# Two Helices Against a Helical Face: A Worked Binder Design

The target is a putative signal-transduction protein from Pleomorphomonadaceae, containing cAMP-binding and CBS domains; the sequence shown may be only one domain of it. The binder is a small protein of 89 residues.

Target sequence: MSLESDVSLLGRVPLLAEFGAERLRLLAFSAESLRLEDGQVLFEAGDTADSAYVIVSGEIALYSPFRANHLLEVCGSGRMIDERSLIVTGERLSRAVARGDCEIIRIRRNLFRRMLEEYPDTAARLRPHFAAKLVELSEALDPVRRRLDDLDD

Starting binder sequence: DDKEELIELAEDLIYEIQTKTSDIEPYLAIVEFDSKEDNKKEKNKIFYQLRAARRVFEALLKRLRDLIEDRERDRDRDRDRDRDRDRDR

The two are predicted to dock like this:
């Protein structure tokens, strides 16, 4: 019952939507369940990242790396935080803080890499997810450049 | 203060650019993990396009960092003006 509810939750995460029940059960069984107390810091901006997190219950607030009190976003149940960390090394781009008591699932990059190796078609299933994000990014380039040019004036 | 507002806007743009470019590296890794041999030309084209996009983002980041540095020099000049009170002693 608890495993099946975790599988259902993970299936709602867009990155994992194409995985199917077998892969999702592997992730749910192998991932780490963590609890956070209100105000507990999950990570700081600049920290080396080795995991993504899926929120089971509660909320995680993301704060600006430049202005410590500037709230960027509040993430609720079913959200995955820092999904790129499943695939590549890097640094956290924001500070993440629990709002209220939280239950989260940690998926380590090493676990995800083993799944990619064991299920060779998984990479092909993931390409459309990232391609769509990069199409959006490409379309945003000119407006950002124009805003920067206006600031220089 | 107009100077403070400009720095905050530049910081917001830096964050936006950094978060958007953070998707490039995982895409490159996923394309490399996809081991279909018959897609090698297509993979090389994708790699070239993503590296070109990264160069554009890096240039924008440099401009924003330079803008912040210039405004910080203006702040230091304003601090020096406040020091002129010490001459009256």
């Amino acid at each position: 019952m608890s495993l099946e509810s975790d599988v259902s939750l993970l299936g709602r995460v867009p990155l994992l939507a194409e995985f199917g029940a077998e892969r999702l059960r592997l992730l749910a069984f192998s991932a780490e369940s963590l609890r956070l107390e209100d105000g507990q810091v999950l990570f700081e901006a600049g920290d080396t990242a080795d995991s993504a997190y899926v929120i089971v219950s509660g909320e995680i607030a993301l704060y600006s790396p430049f202005r410590a009190n500037h709230l960027l976003e509040v993430c609720g149940s079913g959200r995955m935080i820092d999904e790129r960390s499943l695939i590549v090394t890097g640094e956290r781009l924001s500070r993440a803080v629990a709002r209220g008591d939280c239950e989260i699932i940690r998926i380590r990059r090493n676990l995800f890499r083993r799944m990619l190796e064991e299920y060779p078609d998984t990479a092909a299933r993931l390409r459309p997810h990232f391609a769509a994000k990069l199409v959006e990014l490409s379309e945003a380039l000119d407006p950002v450049r124009r805003r920067l040019d206006d600031l220089d004036d | 203060d107009d100077k403070e507002e400009l720095i905050e806007l530049a910081e917001d743009l830096i964050y936006e650019i950094q978060t958007k470019t953070s998707d490039i590296e995982p895409y490159l890794a996923i394309v490399e993990f996809d081991s279909k041999e018959d897609n090698k030309k297509e993979k090389n084209k994708i790699f070239y396009q993503l590296r070109a996009a990264r160069r554009v983002f890096e240039a924008l980041l440099k401009r924003l960092r330079d803008l912040i540095e210039d405004r910080e020099r203006d702040r230091d000049r304003d601090r020096d003006r406040d020091r002129d009170r010490d001459r009256d002693r």

Every structure here is a computer model of the two proteins together, and every outcome is a prediction drawn from such models, not a laboratory measurement.

The target's site is built mostly from helices. Leucines, isoleucine, valine, alanines and Phe130 give it a greasy surface, and charged residues surround that surface: Arg67, Arg84, Arg127, Lys133 and Arg147 are basic, while Glu83, Glu117, Asp149 and Asp152 are acidic. Loop residues such as Pro65, Phe66 and His70 extend one edge.

The binder answers with two helices. Along helix 1, Leu6 and Leu9 meet target Leu151, Glu11 and Asp12 form salt bridges with target Arg67, and Tyr27 and Ile30 lie against target Phe130. Helix 2 brings Val56 and Phe57 to target Leu141, and Arg63 to target Asp149 and Asp152. The repetitive Asp-Arg tail makes no listed contact.

Each trial below changes the working design, meaning the best design so far. A change is carried forward only if it is predicted to improve on that design.

## 1. Trial 1: L64I

The first substitution is L64I, in helix 2 of the binder. Leu64 rests against target Leu148, one greasy side chain against another. Isoleucine has the same number of carbons but branches closer to the backbone.

The substitution is predicted to destabilize the complex, so the working design stays as it was. Ile64 still touches Leu148. Elsewhere, binder Val56 loses target Leu141, while binder Leu13 gains Val144 and Leu148 and Glu16 gains Val144. The contacts do not explain the loss; the changed side-chain shape may matter, but that is only a guess.

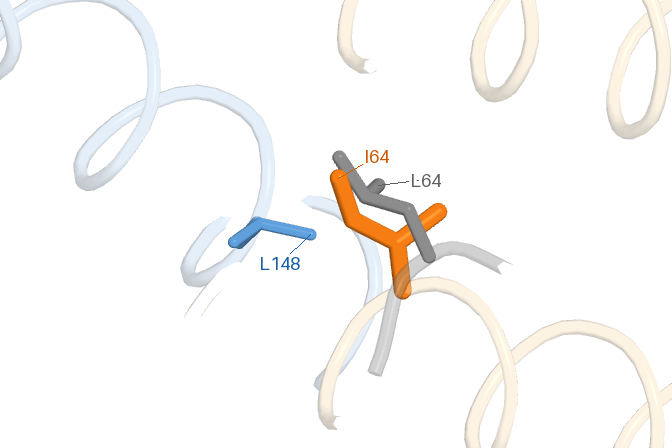
Close-up of L64I beside target Leu148, with the old side chain in gray, the new one in orange and the target residue in blue. Dashes in these pictures mark polar contacts in a single prediction; some don't hold up in repeat predictions, and the text doesn't count them.

## 2. Trial 2: Y27A and F33Y

Two substitutions in helix 1 come together: Y27A and F33Y. Tyr27 spreads over target Arg127, Phe130, Ala131 and Leu134. Phe33, near the end of the helix, sits against target Leu116 and Glu117. The first change removes an aromatic ring; the second keeps the ring and adds a hydroxyl group.

The pair is predicted to bind more weakly than the working design, which is kept. Ala27 retains only Phe130, and Tyr33 retains only Leu116. Alanine's small size probably accounts for the contacts lost at position 27, but the trial cannot divide the blame between the two changes.

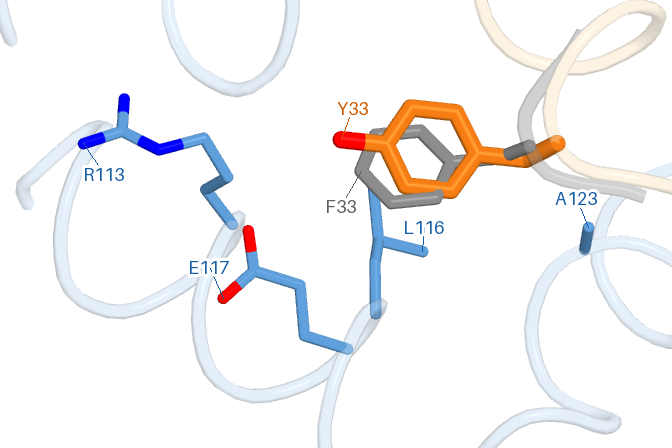
Close-up of F33Y with target residues Arg113, Leu116, Glu117 and Ala123.

## 3. Trial 3: P26L

P26L also falls in helix 1. Pro26 touches target Arg84, Ile87 and Phe130. Leucine is a longer, more flexible greasy side chain.

With this single change the modelled interface improves, and P26L enters the working design. Leu26 gives up Phe130 but reaches target Leu15 and Glu83 while keeping Arg84 and Ile87. Nearby, binder Ser22 gains a hydrogen bond to Arg84. Tyr27 picks up Lys133 but loses Ala131 and Leu134, and Asp23 no longer lies against Lys133. The likeliest reason for the gain is leucine's longer reach over a partly greasy patch.

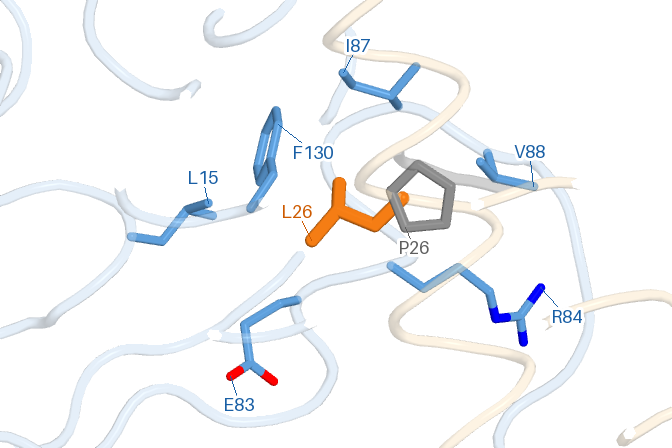
Close-up of P26L with target residues Leu15, Glu83, Arg84, Ile87, Val88 and Phe130.

## 4. Trial 4: T21I

The next substitution is T21I, again in helix 1. Thr21 has no lasting contact with the target, so the change swaps a small polar side chain for a greasy one outside the contact surface.

The prediction is essentially level with the working design, and T21I is not carried forward. Ile21 finds no lasting contact either. Binder Lys36 gains target Ala124 and Lys20 loses Ala140. A side chain that does not meet the target would be expected to have little direct influence.

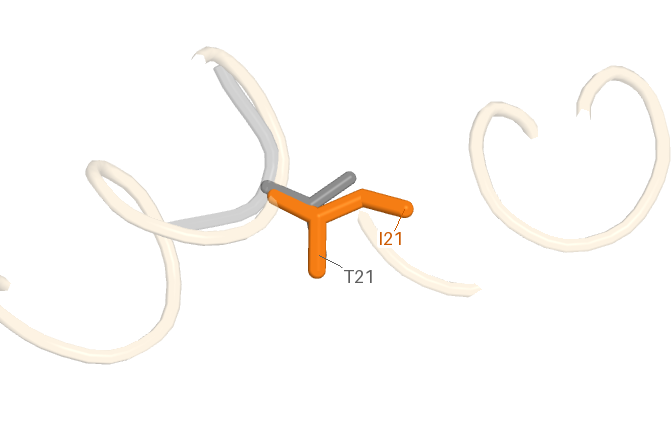
Close-up of T21I, where no target residue is close enough to be drawn.

## 5. Trial 5: E8T and L60M

This trial pairs E8T in helix 1 with L60M in helix 2. Glu8 lies against target Arg67, and its backbone also hydrogen-bonds to that arginine. Leu60 touches target Leu148.

The pair is expected neither to help nor to hurt appreciably, and the working design stands. Thr8 still touches Arg67, but the backbone hydrogen bond is gone. Met60 extends its contacts to Val144 and Arg145 as well as Leu148, as a longer side chain might. Binder Asp38 gains a salt bridge with target Arg127, while Asn39 loses its contact there. Gains and losses may offset each other, but the two substitutions are not separated.

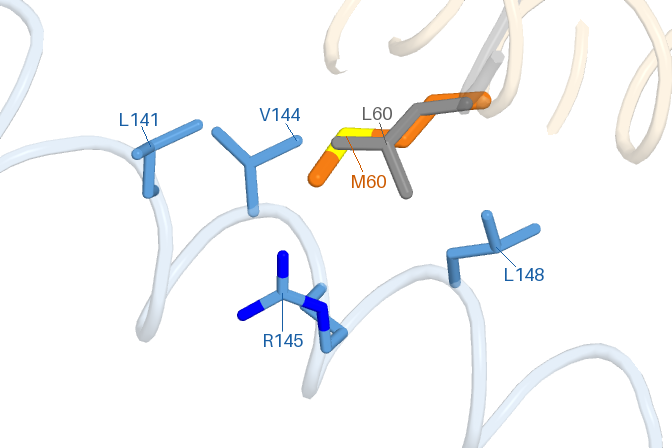
Close-up of L60M with target residues Leu141, Val144, Arg145 and Leu148.

## 6. Trial 6: E25K and Q49A

E25K in helix 1 is combined with Q49A in helix 2. Glu25 lies against target Arg84, a pairing of opposite charges. Gln49 touches target Leu134.

The combination scores about level with the working design, so neither change is adopted. Lys25 makes only a marginal contact with target Val88, and Ala49 has faint contacts with Leu134, Leu137, Ser138 and Leu141. Binder Asp23 gains a salt bridge with target Lys133, while Glu16 loses one with Arg147 and Glu8 loses its backbone hydrogen bond to Arg67. Lysine shares Arg84's positive charge, which plausibly explains why that contact disappears; the new salt bridge may compensate.

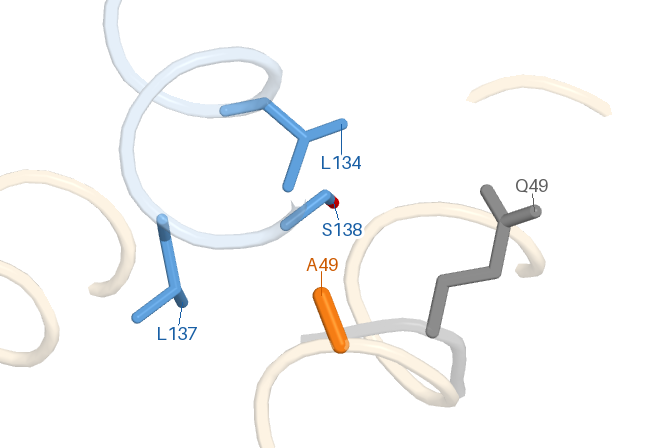
Close-up of Q49A, with the old binder laid onto the new pose, and target residues Leu134, Leu137 and Ser138.

## 7. Trial 7: L9R

L9R puts a long, charged side chain in helix 1 where a greasy one has been. Leu9 touches target Leu151.

No clear change is predicted, and Leu9 stays in the working design. Arg9 keeps the contact with Leu151, while binder Leu50 loses target Leu134. The carbon chain of arginine is itself fairly greasy, which may let it stand in for leucine here.

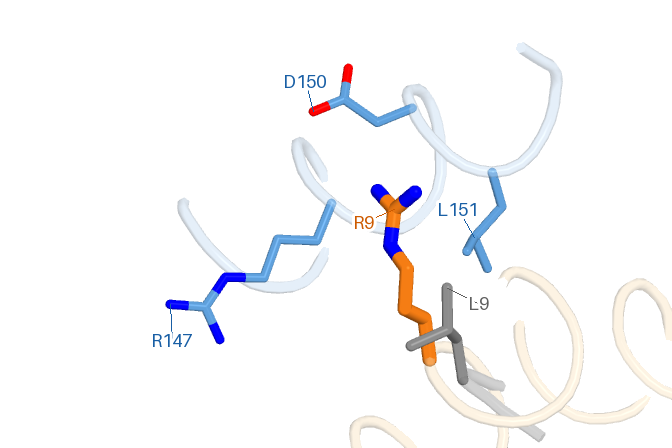
Close-up of L9R with target residues Arg147, Asp150 and Leu151.

## 8. Trial 8: I46L and F57W

Both substitutions lie in helix 2: I46L and F57W. Ile46 touches target Arg127, and Phe57 covers target Leu137 and Leu141. One change reshapes a greasy side chain, and the other enlarges an aromatic one.

Together they are predicted to stabilize the complex, and both join P26L in the working design. Leu46 adds Phe130 and Ala131 to its contact with Arg127. Trp57 adds Ala140 and Val144 to Leu137 and Leu141. There are losses too: binder Lys20 leaves Ala140, and Ile30 leaves Ile87 and Leu126. Tryptophan's larger surface is a reasonable source of its added contacts, but the improvement belongs to the pair.

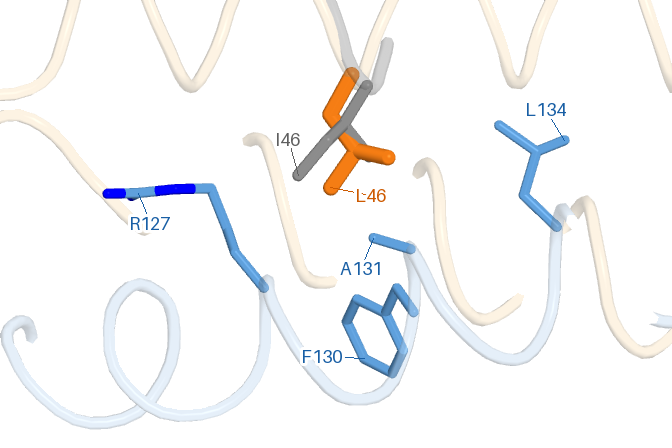
Close-up of I46L with target residues Arg127, Phe130, Ala131 and Leu134.

## 9. Trial 9: N44D and Q49E

N44D and Q49E each place a negative charge in helix 2. Asn44 has no lasting contact with the target. Gln49 touches target Leu134.

The pair is predicted to bind about as tightly as the working design, which is left alone. Asp44 remains without a lasting contact, and Glu49 still touches Leu134. Glutamate is nearly the same size as glutamine, which fits the preserved contact.

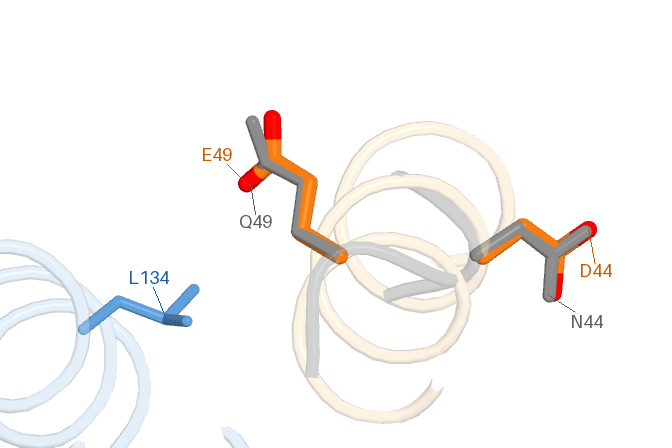
Close-up of Q49E and N44D with target residue Leu134.

## 10. Trial 10: S22A and W57Y

S22A in helix 1 is joined by W57Y in helix 2. Ser22 touches target Arg84 and hydrogen-bonds to it. Trp57 covers target Leu137, Ala140, Leu141 and Val144.

The modelled interface neither improves nor deteriorates noticeably, so Ser22 and Trp57 remain. Ala22 still touches Arg84 but has no hydroxyl group with which to keep the hydrogen bond. Tyr57 covers less, meeting Leu137 and Leu141, but its side chain gains a hydrogen bond to the backbone of Leu137. That polar contact may repay some of the lost greasy surface, though the paired changes leave this uncertain.

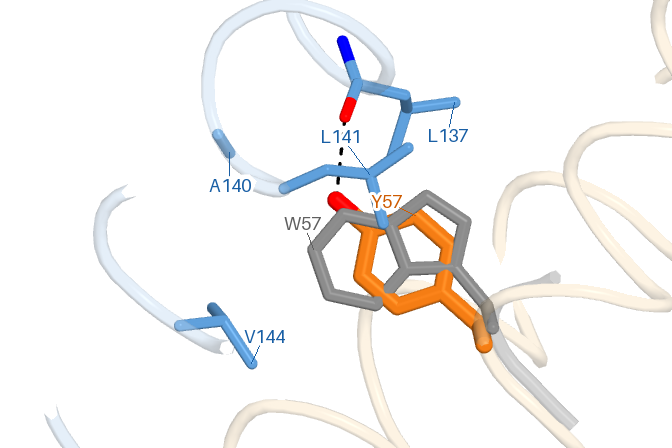
Close-up of W57Y with target residues Leu137, Ala140, Leu141 and Val144.

## 11. Trial 11: E8K

E8K reverses the charge at a helix 1 position facing target Arg67. Glu8 touches that arginine and hydrogen-bonds to it through its backbone.

The design with Lys8 ranks alongside the working design and does not replace it. Lys8 keeps both the contact and the backbone hydrogen bond. Binder Leu60 loses target Arg145. Because the hydrogen bond comes from the backbone, it need not depend on the side chain's charge, which may be why the reversal is tolerated.

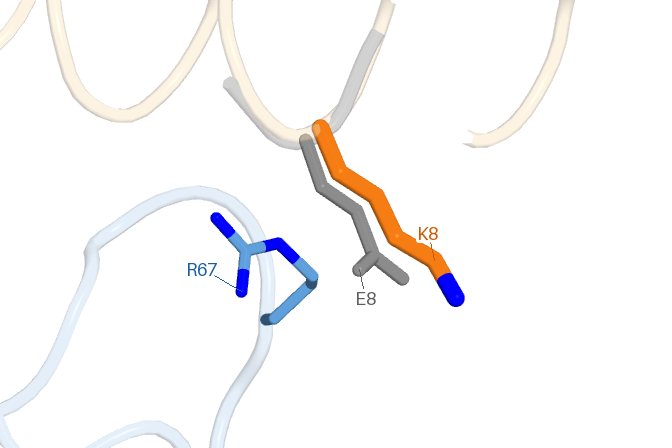
Close-up of E8K with target residue Arg67.

## 12. Trial 12: L13R

L13R changes a greasy residue in the middle of helix 1 to a positively charged one. Leu13 nestles among target Val144, Arg147 and Leu148.

This substitution is predicted to destabilize the complex severely, and the working design keeps Leu13. Arg13 loses the greasy contacts and lies near Arg147, which carries the same charge. Binder Leu9 also loses Leu151, and Glu25 loses its salt bridge with Arg84. Repulsion between like charges, added to the lost greasy contact, is the likely cause.

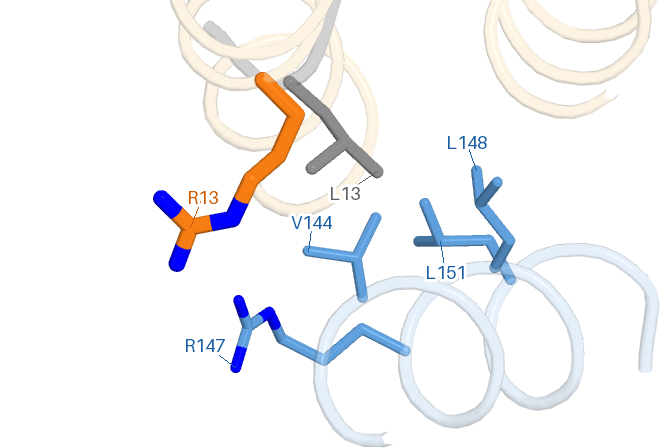
Close-up of L13R with target residues Val144, Arg147, Leu148 and Leu151.

## 13. Trial 13: F33Y

F33Y returns, this time alone. In the working design, Phe33 touches target Ile87, Arg113, Leu116 and Glu117.

The substitution is expected to make little difference, and Phe33 stays. Tyr33 keeps Ile87, Leu116 and Glu117 but loses Arg113, and binder Leu60 loses Arg145. The two side chains share an aromatic ring and are similar in size, which fits the near-even result. It also hints that Y27A did more of the harm in trial 2, although the surrounding design has changed since then.

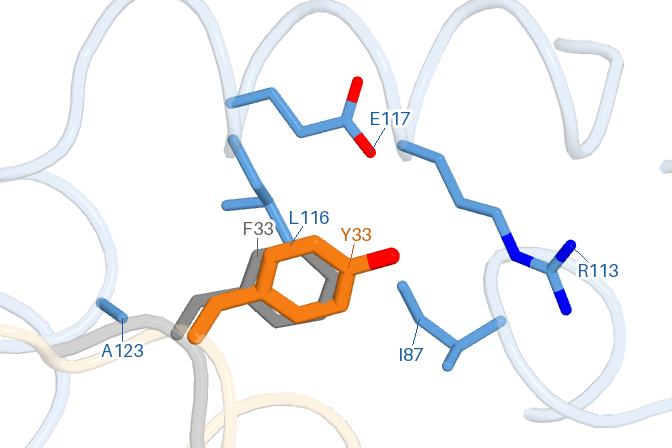
Close-up of F33Y with target residues Ile87, Arg113, Leu116, Glu117 and Ala123.

## 14. Trial 14: E11P and K20A

E11P and K20A both alter helix 1. Glu11 touches target Phe66 and forms a salt bridge with Arg67. Lys20 lies against target Leu137.

The pair scores below the working design and is set aside. The binder shifts on the target. Pro11 touches Arg67 and His70, while Ala20 has only a marginal contact with Leu137. Asp12 loses its salt bridge with Arg67, and Leu9 loses Leu151; Glu5 gains a salt bridge with Arg147. Proline has no charge to replace glutamate's salt bridge, a probable part of the cost, but K20A may contribute too.

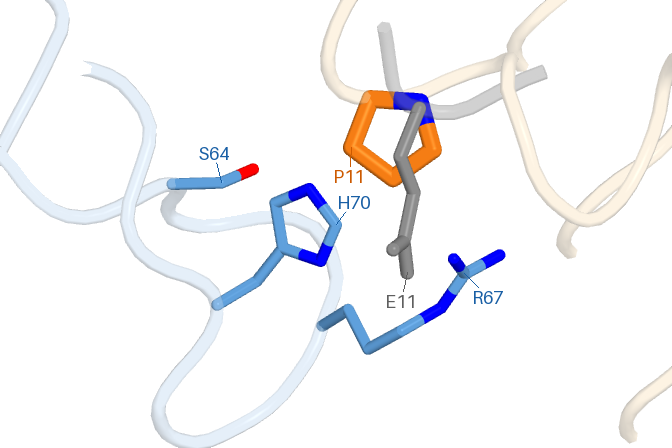
Close-up of E11P, with the old binder laid onto the new pose, and target residues Ser64, Arg67 and His70.

## 15. Trial 15: L13F and R63L

L13F in helix 1 is coupled with R63L in helix 2. Leu13 sits against target Val144, Arg147 and Leu148. Arg63 touches Leu148 and forms salt bridges with target Asp149 and Asp152.

The double change is predicted to bind far more weakly, and the working design is retained. The pose shifts again. Phe13 has no lasting contact, and Leu63 only grazes Leu148 and Leu151. Glu16 loses its salt bridge with Arg147, and Leu9 loses Leu151. Leucine cannot replace arginine's charge pairing, but how much of the damage comes from each position is unresolved.

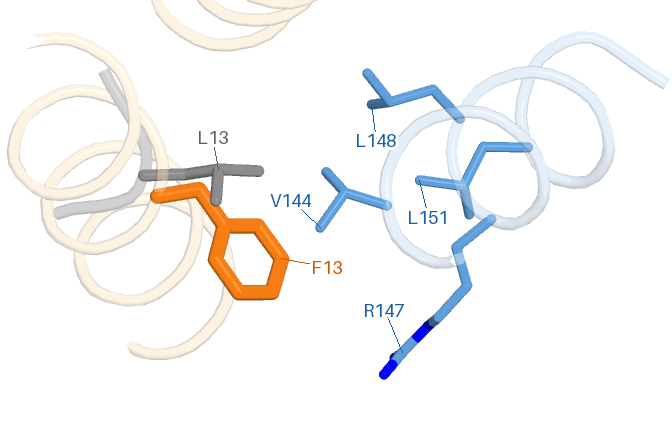
Close-up of L13F with target residues Val144, Arg147, Leu148 and Leu151.

## The Final Design

The best design overall is the one reached in trial 8, carrying P26L, I46L and F57W. It is predicted to bind far more tightly than the starting design, and its modelled interface is confidently placed. Whether it binds in reality is unknown.

Final binder sequence: DDKEELIELAEDLIYEIQTKTSDIELYLAIVEFDSKEDNKKEKNKLFYQLRAARRVWEALLKRLRDLIEDRERDRDRDRDRDRDRDRDR

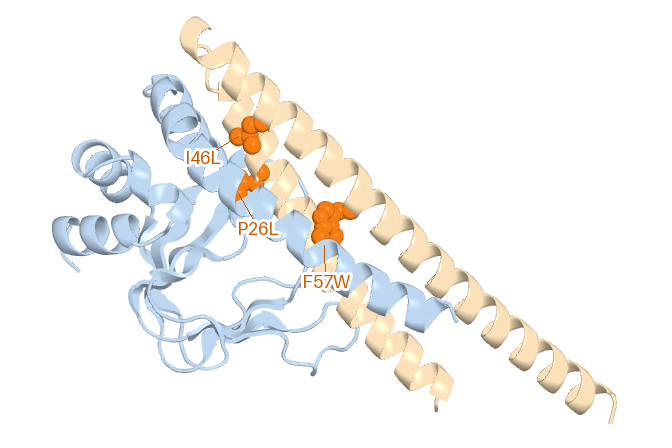
The whole final complex, with the target in pale blue, the binder in pale orange and the side chains that differ from the start as orange spheres.

## What This Target Wants from a Binder

The predictions favor a greasy seam along both binder helices. Position 13 is the most sensitive one tested: leucine suits target Val144 and Leu148, arginine alone is predicted to be very costly, and phenylalanine fares badly alongside R63L. Position 64 favors leucine over isoleucine, for reasons the contacts leave unclear. Position 26 favors leucine over proline.

Larger contacts also appear useful in helix 2, where Leu46 and Trp57 improve the prediction together. Their separate shares are unknown, and tyrosine at 57 is tolerated alongside S22A. An aromatic residue at 27 looks worth keeping, though its removal was tested only with F33Y. At 33, either phenylalanine or tyrosine serves.

Around the seam, charges should oppose those of the target. Acidic Glu11 and Asp12 suit target Arg67, Glu16 suits Arg147, and basic Arg63 suits Asp149 and Asp152. The losses at 11 and 63 came in pairs of changes, so their individual weight remains uncertain. Nor is charge decisive everywhere: position 8 accepts lysine, position 9 accepts arginine, and E25K is tolerated with Q49A.

What the predictions advise against most strongly is a positive charge at position 13, beside target Arg147. They also caution against giving up the salt bridges at 11 and 63 without a replacement. Positions 21 and 44, which lack lasting contact with the target, offer little to gain from the changes tried.